Side-chain swaps in a minibinder for an FMN-binding protein

How can a small helical protein cover a surface where greasy side chains lie among charges and exposed backbone? Burying hydrophobic groups is generally favorable, but each polar group stripped of water needs a new partner. That is the problem at this site on a pyridoxamine 5'-phosphate oxidase-related FMN-binding protein from Bacillota. The structures and binding effects described here are plausible, but all are computed rather than measured.

Target sequence: MGKLTAEMKEFIEDVKLCVAATADSNGMPNASFKGTIQVLDDENLVFADIFSAKTRKNLQENNKICIVVADHKKMVGYQFKGEAELLDQGELYDKVCSAVEGLNLNLPKPTYVVKIKVTEIYPAPAAS

Starting binder, 85 residues: GVSMASIFEVFKKLPKKARQLLAILMPDNADELYAEAARILGEPGFTAENFLRQVKNAKSDEEAFRIMQEALRKLQEARERARRQ

Structure prediction before any mutation:
Amino acid sequence: MGKLTAEMKEFIEDVKLCVAATADSNGMPNASFKGTIQVLDDENLVFADIFSAKTRKNLQENNKICIVVADHKKMVGYQFKGEAELLDQGELYDKVCSAVEGLNLNLPKPTYVVKIKVTEIYPAPAAS
Amino acid sequence: GVSMASIFEVFKKLPKKARQLLAILMPDNADELYAEAARILGEPGFTAENFLRQVKNAKSDEEAFRIMQEALRKLQEARERARRQ
């Protein structure tokens, strides 16, 4: 049940900033900001990793990931949980590299791209 | 070191594109990344903490961007020097 609604997609593309939570094989968590989160399609998110080391190491050992996108002024947000695939070549990698170049921030080429198959979605904060 | 709370405080005052760049420049290994770059470049004052402080204290968005672009340049130069060894 990881299908992104139009509202969720718009929100992700508007905020553009997320926290990526990962863990190693022993369950030790890591959380870091990612500045390149994008919607790929109804079930997938993607981000580029340029300088991080711990996110890659964790995802190589444990492909589970949680992405938090939140707007603190509006007090709305989501947790997108899923499974990561690391890509350093191919059509999707090239597409994400082009998107990063399009930011016009003089960024180096991403070391890899993380594709996330979204499997669970929760409000954050909870909106019951 | 640099805390997530300190980074968030700076994020709140920046425009969207600057927040994206700050996130890229403050990865999960920022303390180690900046320390290694400082060692390679011979610039002991180049730390994640000092970088974040400079961005926080910037007097304009233009100054904040300039500080971030300079940090990016240094990180890239350190990476290049390490690769050439």
């Amino acid at each position: 049940m990881g299908k992104l609604t139009a509202e969720m997609k718009e929100f992700i593309e508007d905020v553009k900033l997320c926290v990526a939570a990962t863990a190693d094989s022993n369950g030790m968590p890591n959380a870091s900001f990612k500045g390149t989160i994008q919607v790929l399609d109804d079930e997938n998110l993607v981000f580029a990793d340029i300088f991080s080391a711990k996110t890659r190491k964790n995802l190589q050992e444990n492909n589970k990931i949680c992405i938090v996108v939140a707007d603190h002024k509006k007090m709305v947000g989501y947790q997108f949980k899923g499974e990561a695939e690391l890509l350093d070549q191919g059509e999707l990698y090239d597409k994400v590299c082009s998107a990063v170049e399009g930011l016009n921030l003089n960024l180096p080429k991403p070391t890899y791209v993380v594709k996330i198959k979204v499997t669970e979605i929760y409000p954050a904060p909870a909106a019951s | 070191g640099v805390s997530m709370a300190s980074i968030f405080e700076v994020f709140k005052k920046l425009p969207k594109k600057a927040r994206q760049l700050l996130a890229i420049l403050m990865p999960d290994n920022a303390d180690e990344l900046y320390a290694e770059a400082a060692r390679i470049l011979g610039e002991p004052g180049f730390t994640a903490e000092n970088f974040l402080r400079q961005v926080k204290n910037a007097k304009s968005d233009e100054e904040a961007f300039r500080i971030m672009q300079e940090a990016l340049r240094k990180l890239q130069e350190a990476r290049e020097r390490a690769r050439r060894q």

Each mutant is made from, and compared with, the best design so far, called the parent. Its swaps carry forward only where stated. Residues belong to the binder unless identified as the target's.

What does K12S/Q69Y do, when Lys12 lies against target His72 and Gln69 hydrogen-bonds to target Asn106 and the Leu105 backbone? The pair is predicted to be neutral. Ser12 has no lasting contact, while Tyr69 keeps the backbone bond and leans on target Leu105, perhaps offsetting the losses.

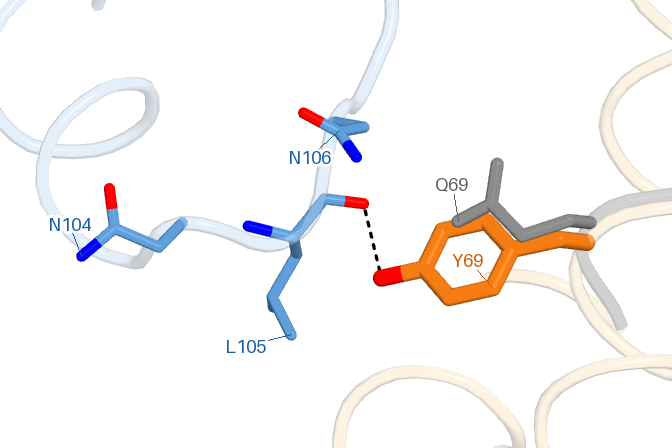
Q69Y beside target Leu105 and Asn106, with the old side chain gray, the new one orange and target residues blue. The close-ups each come from a single predicted structure, whose polar contacts are dashed; the description keeps to bonds found in a majority of the models.

Phe11 touches target Leu17 and Phe33, Lys17 meets target Leu103 and Leu105, and Pro27 rests on target Phe51 and Ser52. How does F11R/K17F/P27L fare? Predicted binding is far weaker. The mutant cannot be placed reliably on the target, so there are no contacts to show which swap is responsible.

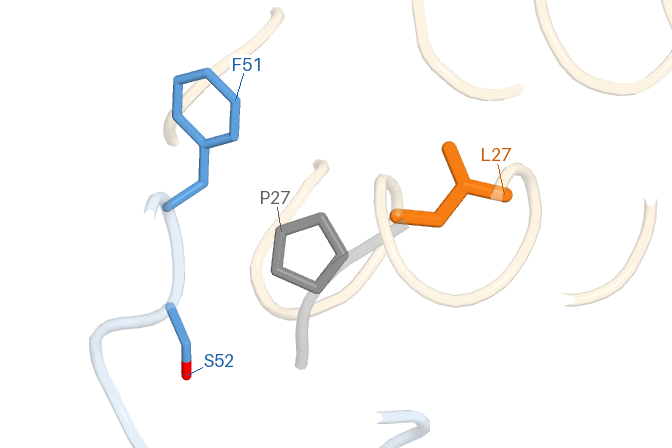
P27L, laid onto the parent's pose, near target Phe51 and Ser52.

Loop residue Asp28 hydrogen-bonds to the target's Asn30, Ser52, Thr55 and backbone from Ala53 to Thr55. In helix 5, Leu72 touches target Phe51, Asn106 and Leu107, and Gln76 touches target Pro108. What follows from D28N/L72F/Q76R? The modelled interface deteriorates. Phe72 and Arg76 both find partners, but Asn28 bonds only to target Asn30 and the Ala31 backbone. The dismantled network is a likely cause, though this mutant does not isolate it.

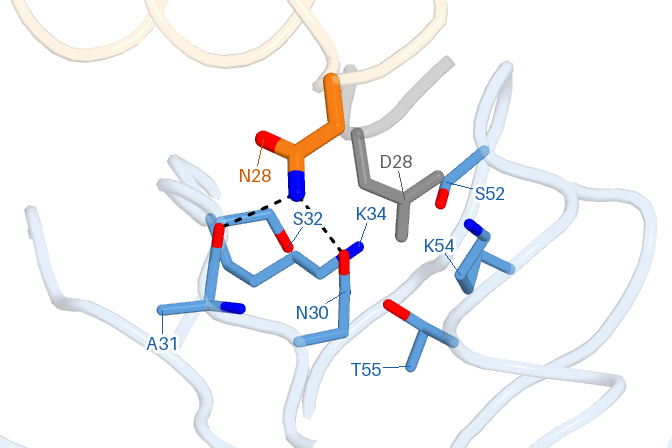
D28N among target Asn30, Ala31, Ser52 and Thr55.

Arg79 bonds to the backbone of target Ile50 and lies against target Phe51. Does R79K matter? Predicted binding is about the same. Lys79 only grazes target Ile50 and Thr111, suggesting that the arginine's contacts contribute little.

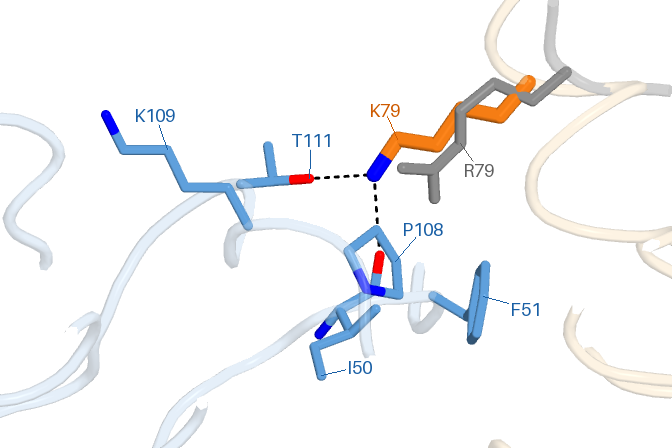
R79K near target Ile50, Phe51 and Thr111.

What about F11Q, which replaces the helix 1 ring that touches target Leu17 and Phe33? It is expected to enhance affinity, and this mutant becomes the parent. Gln11 retains contact with target Phe33, and Met4 now reaches target Val19 and Ser32. A slimmer, more flexible side chain may let the helix settle more closely.

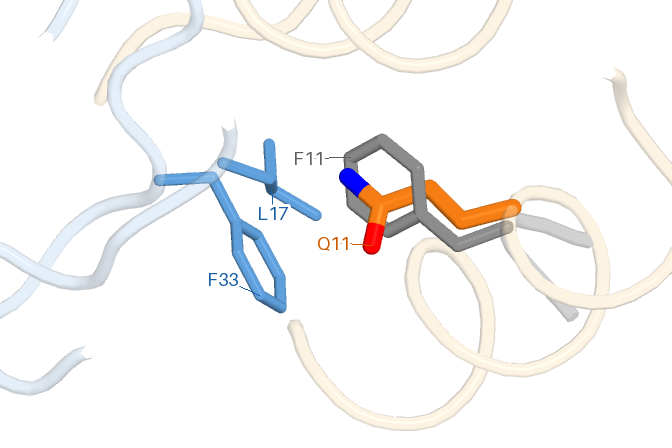
F11Q beside target Leu17 and Phe33.

Ala23 in helix 2 sits against target Phe33 and Lys34, while Asn29 contacts target Ala53 and the Phe51 backbone. What is the effect of A23W/N29W? The mutant is inferior by the score. Trp29 keeps the old contacts and Trp23 reaches target Leu17, but Met4 loses target Val19, Ala31 and Ser32. The added bulk may displace helix 1.

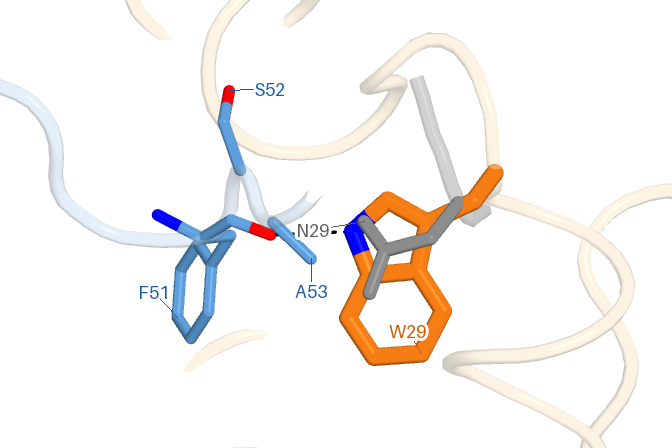
N29W near target Phe51, Ser52 and Ala53.

Lys17 bonds to the backbone of target Leu103 and, like Leu21, touches target Leu105. How does K17S/L21R compare? It is predicted to be deleterious. Ser17 makes no stable contact, Arg21 stays on target Leu105, and Gln69 loses its hydrogen bonds. Shortening one side chain or charging the other could unsettle the hold on this leucine-rich stretch.

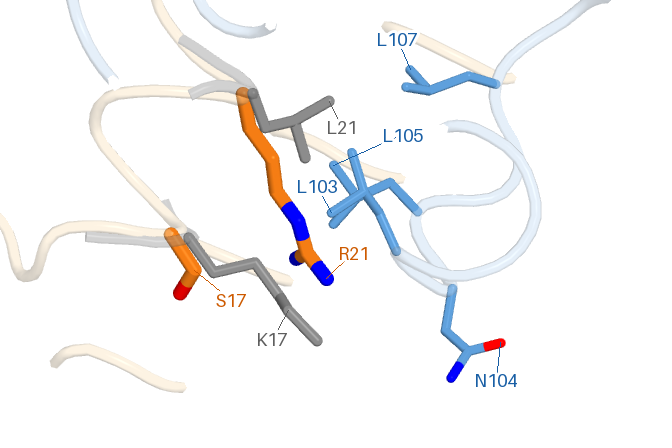
K17S/L21R beside target Leu103, Leu105 and Leu107.

What happens with K16Q/F65Q, given that binder Lys16 forms a salt bridge with target Asp14 and Phe65 brushes target Leu105? Expected affinity hardly changes. Gln16 bonds to the backbone of target Val15 instead, and Gln65 remains marginal. The salt bridge appears replaceable.

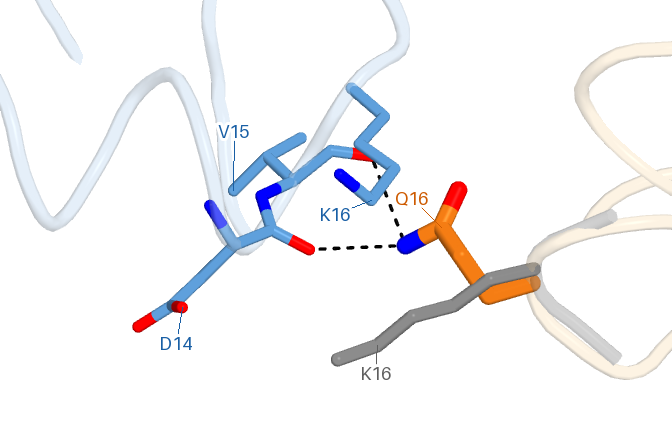
K16Q near target Asp14, Val15 and Lys16.

Phe8 rests on target Phe33 and His72. What does the extra hydroxyl of F8Y do? The swap is predicted to be neutral and is not kept. Tyr8 hydrogen-bonds to target His72, while binder Lys16 exchanges its salt bridge for a backbone bond. A new hydrogen bond may merely repay the cost of displacing water.

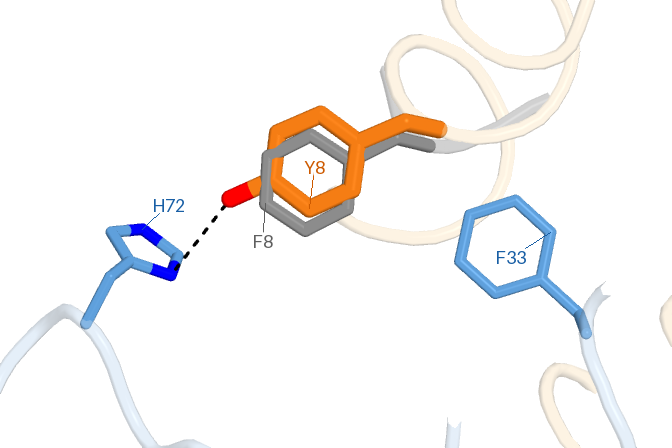
F8Y beside target Phe33 and His72.

Ile24 nestles among target Ile50, Phe51 and Leu107, and Leu72 shares the last two. What comes of I24M/L72K? Predicted binding is weaker. Met24 extends toward target Thr36 and Asp49, and Lys72 toward target Asn106 and Pro108. Both leave target Phe51, so poorer cover of that ring is a plausible reason.

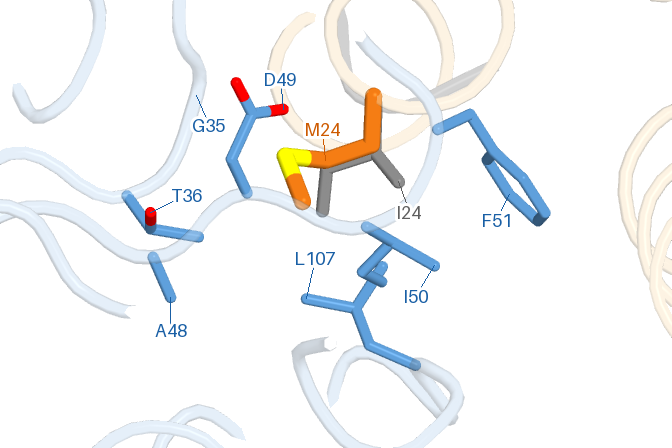
I24M among target Thr36, Ile50, Phe51 and Leu107.

Gln11 and Ala23 both touch target Phe33, and Asn29 bonds to the backbone of target Phe51. How does Q11N/A23Q/N29D turn out? It is expected to reduce affinity. Gln23 gains backbone bonds to target Lys16 and Cys18, but Asn11 and Asp29 scarcely reach the target. Shortening residue 11 and removing the amide donor at 29 may outweigh that gain.

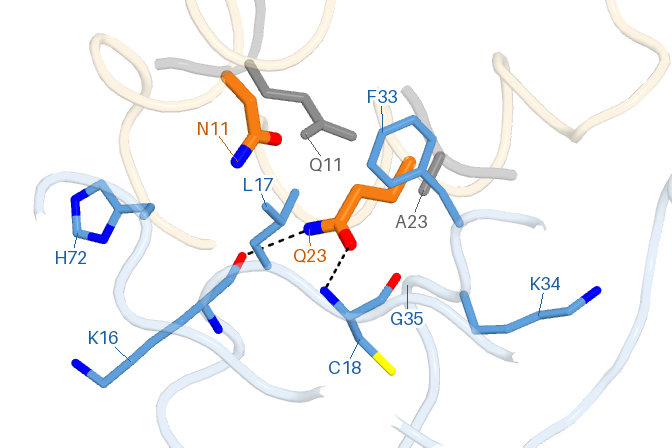
Q11N/A23Q near target Lys16, Leu17, Cys18 and Phe33.

What does D28H do alone, where aspartate bonds to target Asn30 and the stretch from Ser52 to Thr55? The modelled interface deteriorates. His28 touches target Asn30 and Lys54 but makes none of those hydrogen bonds. A compact carboxylate probably suits this cluster of backbone NH and side-chain donors better than a ring does.

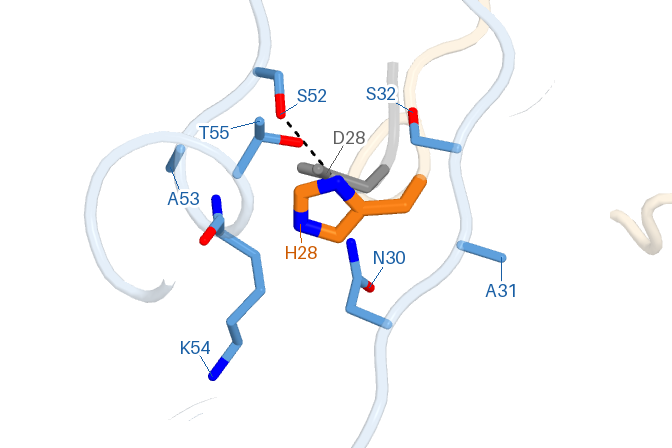
D28H among target Asn30, Ser52, Lys54 and Thr55.

Gln20 contacts target Lys16 and Gly35, while Leu33 and Leu75 both touch target Phe51. Where does Q20S/L33F/L75A stand? By the score, it is inferior. Ser20 keeps a backbone bond to target Gly35 but loses target Lys16. The binder's new Phe33 still meets target Phe51, which Ala75 hardly reaches. Either truncation could cost useful packing.

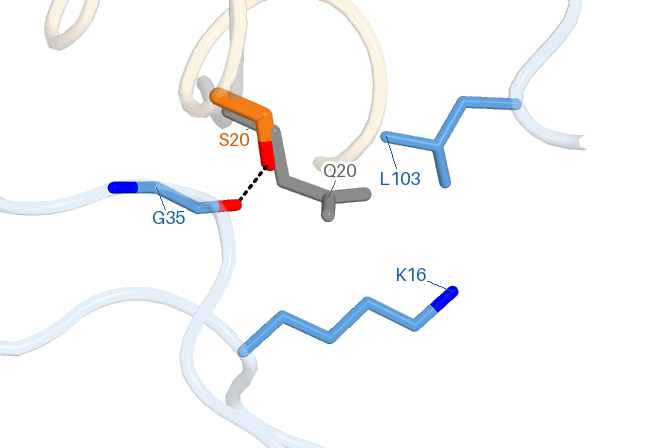
Q20S near target Lys16, Gly35 and Leu103.

Phe8 and Gln11 share target Phe33, and Phe8 also reaches target His72. What results from F8L/Q11Y? The pair is predicted to be deleterious. Leu8 loses target His72, Tyr11 shifts to target Leu17, and Met4 loses much of its packing. This fits the idea that a ring at 11 hinders helix 1, although Leu8 may contribute.

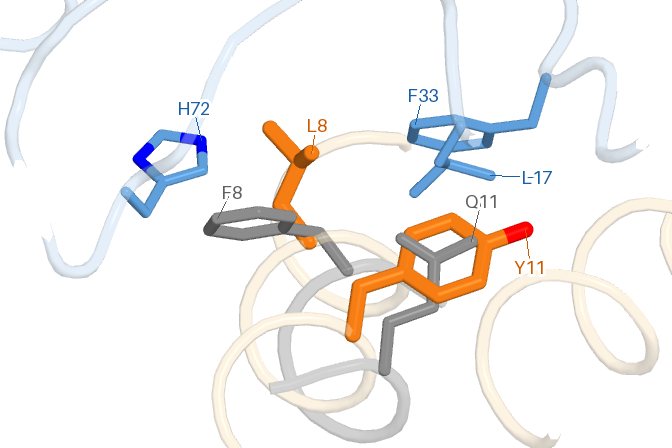
F8L/Q11Y beside target Leu17, Phe33 and His72.

And F8Y/Q11M, at the same positions facing target Phe33 and His72? Predicted binding is stronger, and both swaps enter the parent. Tyr8 touches both target rings, while Met11 spans target Leu17 and Phe33. Since F8Y alone is neutral, the gain probably comes from methionine's flexible hydrophobic chain, alone or together with tyrosine.

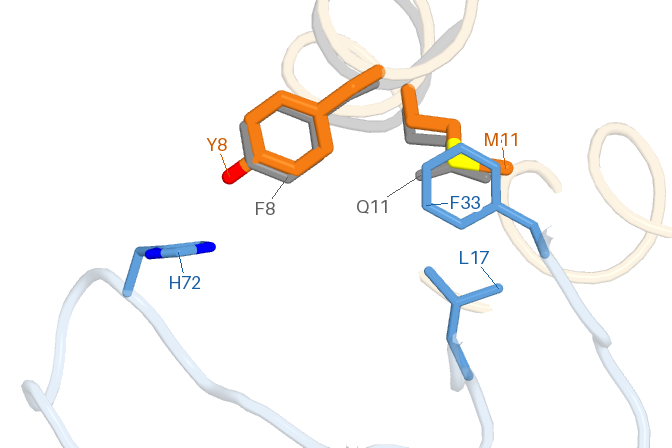
F8Y/Q11M beside target Leu17, Phe33 and His72.

Met11 now contacts target Leu17 and Phe33, Arg19 skims target Leu17, and Gln76 lies on target Pro108. What does M11Q/R19A/Q76V bring? The mutant is superior by the score and becomes the parent. Gln11 keeps only target Phe33, while Ala19 and Val76 retain their predecessors' partners. Valine may suit the nonpolar proline ring, but the contacts do not explain the gain or single out a swap.

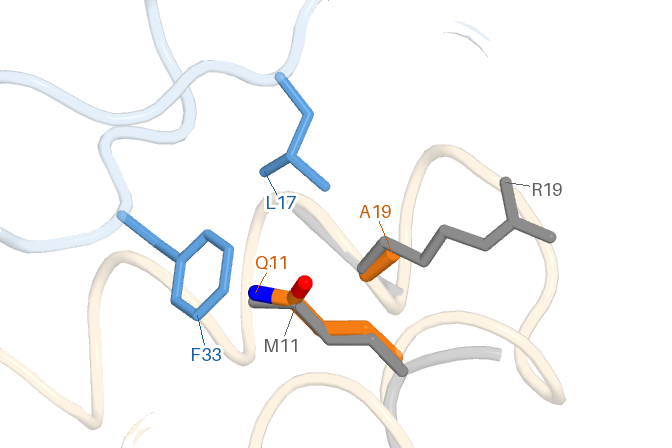
M11Q/R19A near target Leu17 and Phe33.

Gln11 touches target Phe33, whereas loop residue Gly45 has no regular partner. Does Q11L/G45E make a difference? Expected affinity is essentially unchanged. Leu11 meets the same ring and Glu45 stays unengaged, suggesting that position 11 does not need an amide.

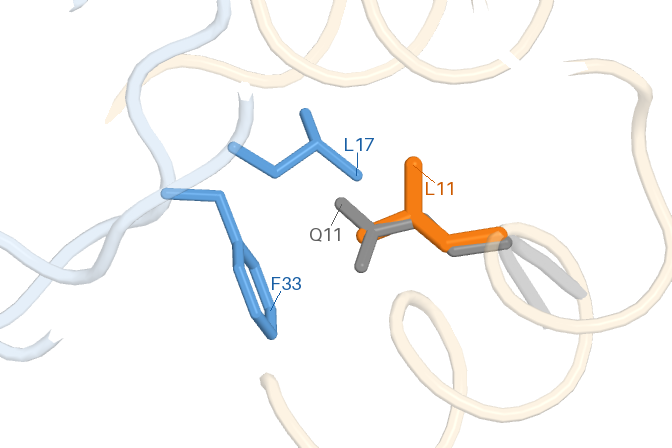
Q11L beside target Leu17 and Phe33.

Tyr8 bonds to target His72, Ala19 skims target Leu17, and Ile24 contacts target Ile50, Phe51 and Leu107. How does Y8F/A19R/I24T fare? Predicted binding is weaker. Phe8 lacks the hydrogen bond, Arg19 leans on target Leu17, and Thr24 keeps isoleucine's partners. A smaller, polar residue probably suits those greasy neighbors poorly, but the other swaps may share the cost.

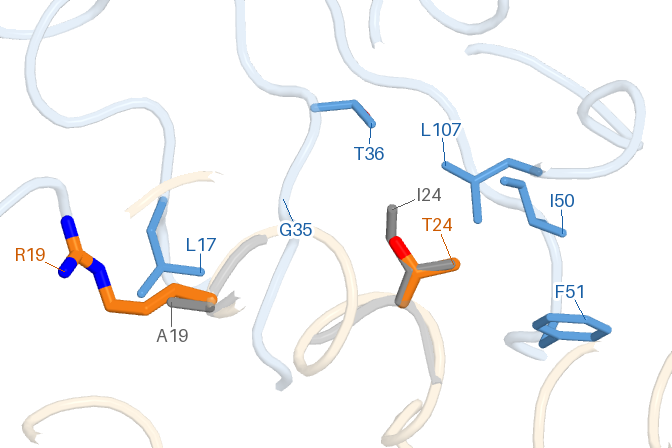
A19R/I24T near target Leu17, Ile50, Phe51 and Leu107.

The best design overall carries F8Y/F11Q/R19A/Q76V. It is far superior to the start by the score, and its interface is modelled with confidence.

Final binder: GVSMASIYEVQKKLPKKAAQLLAILMPDNADELYAEAARILGEPGFTAENFLRQVKNAKSDEEAFRIMQEALRKLVEARERARRQ

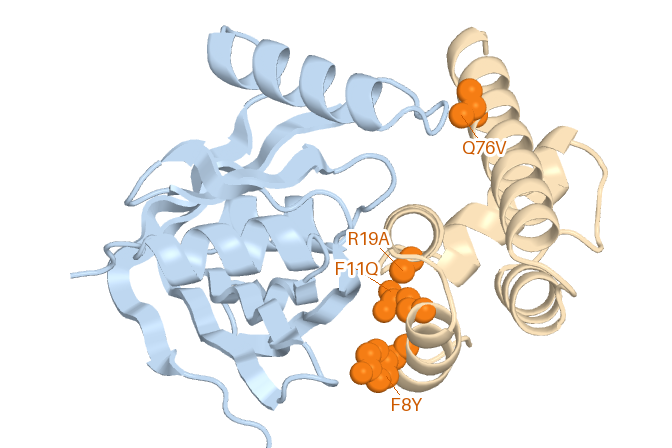
The final complex, with the target pale blue, the binder pale orange and side chains that differ from the start as orange spheres.

What does this target want from a binder? The predictions favor aspartate at 28, hydrogen-bonded to target Asn30 and Ser52 through Thr55. They also favor hydrophobic cover for target Phe51 and its neighbors, supplied by Ile24, Leu33, Leu72 and Leu75, although that evidence comes from combined swaps. Around target Phe33, they favor close packing by Met4, an aromatic residue at 8 that reaches target His72, and a nonaromatic, medium-length side chain at 11, such as glutamine, methionine or leucine. The best model also keeps Ala23 small and has Lys17 and Gln20 bonded to the target backbone, while positions 12, 16, 65, 69 and 79 appear more tolerant.

The predictions argue against replacing Asp28 or putting a ring at 11 and, less directly, against bulk at 23 and shorter or more polar side chains facing target Phe51 and Leu105.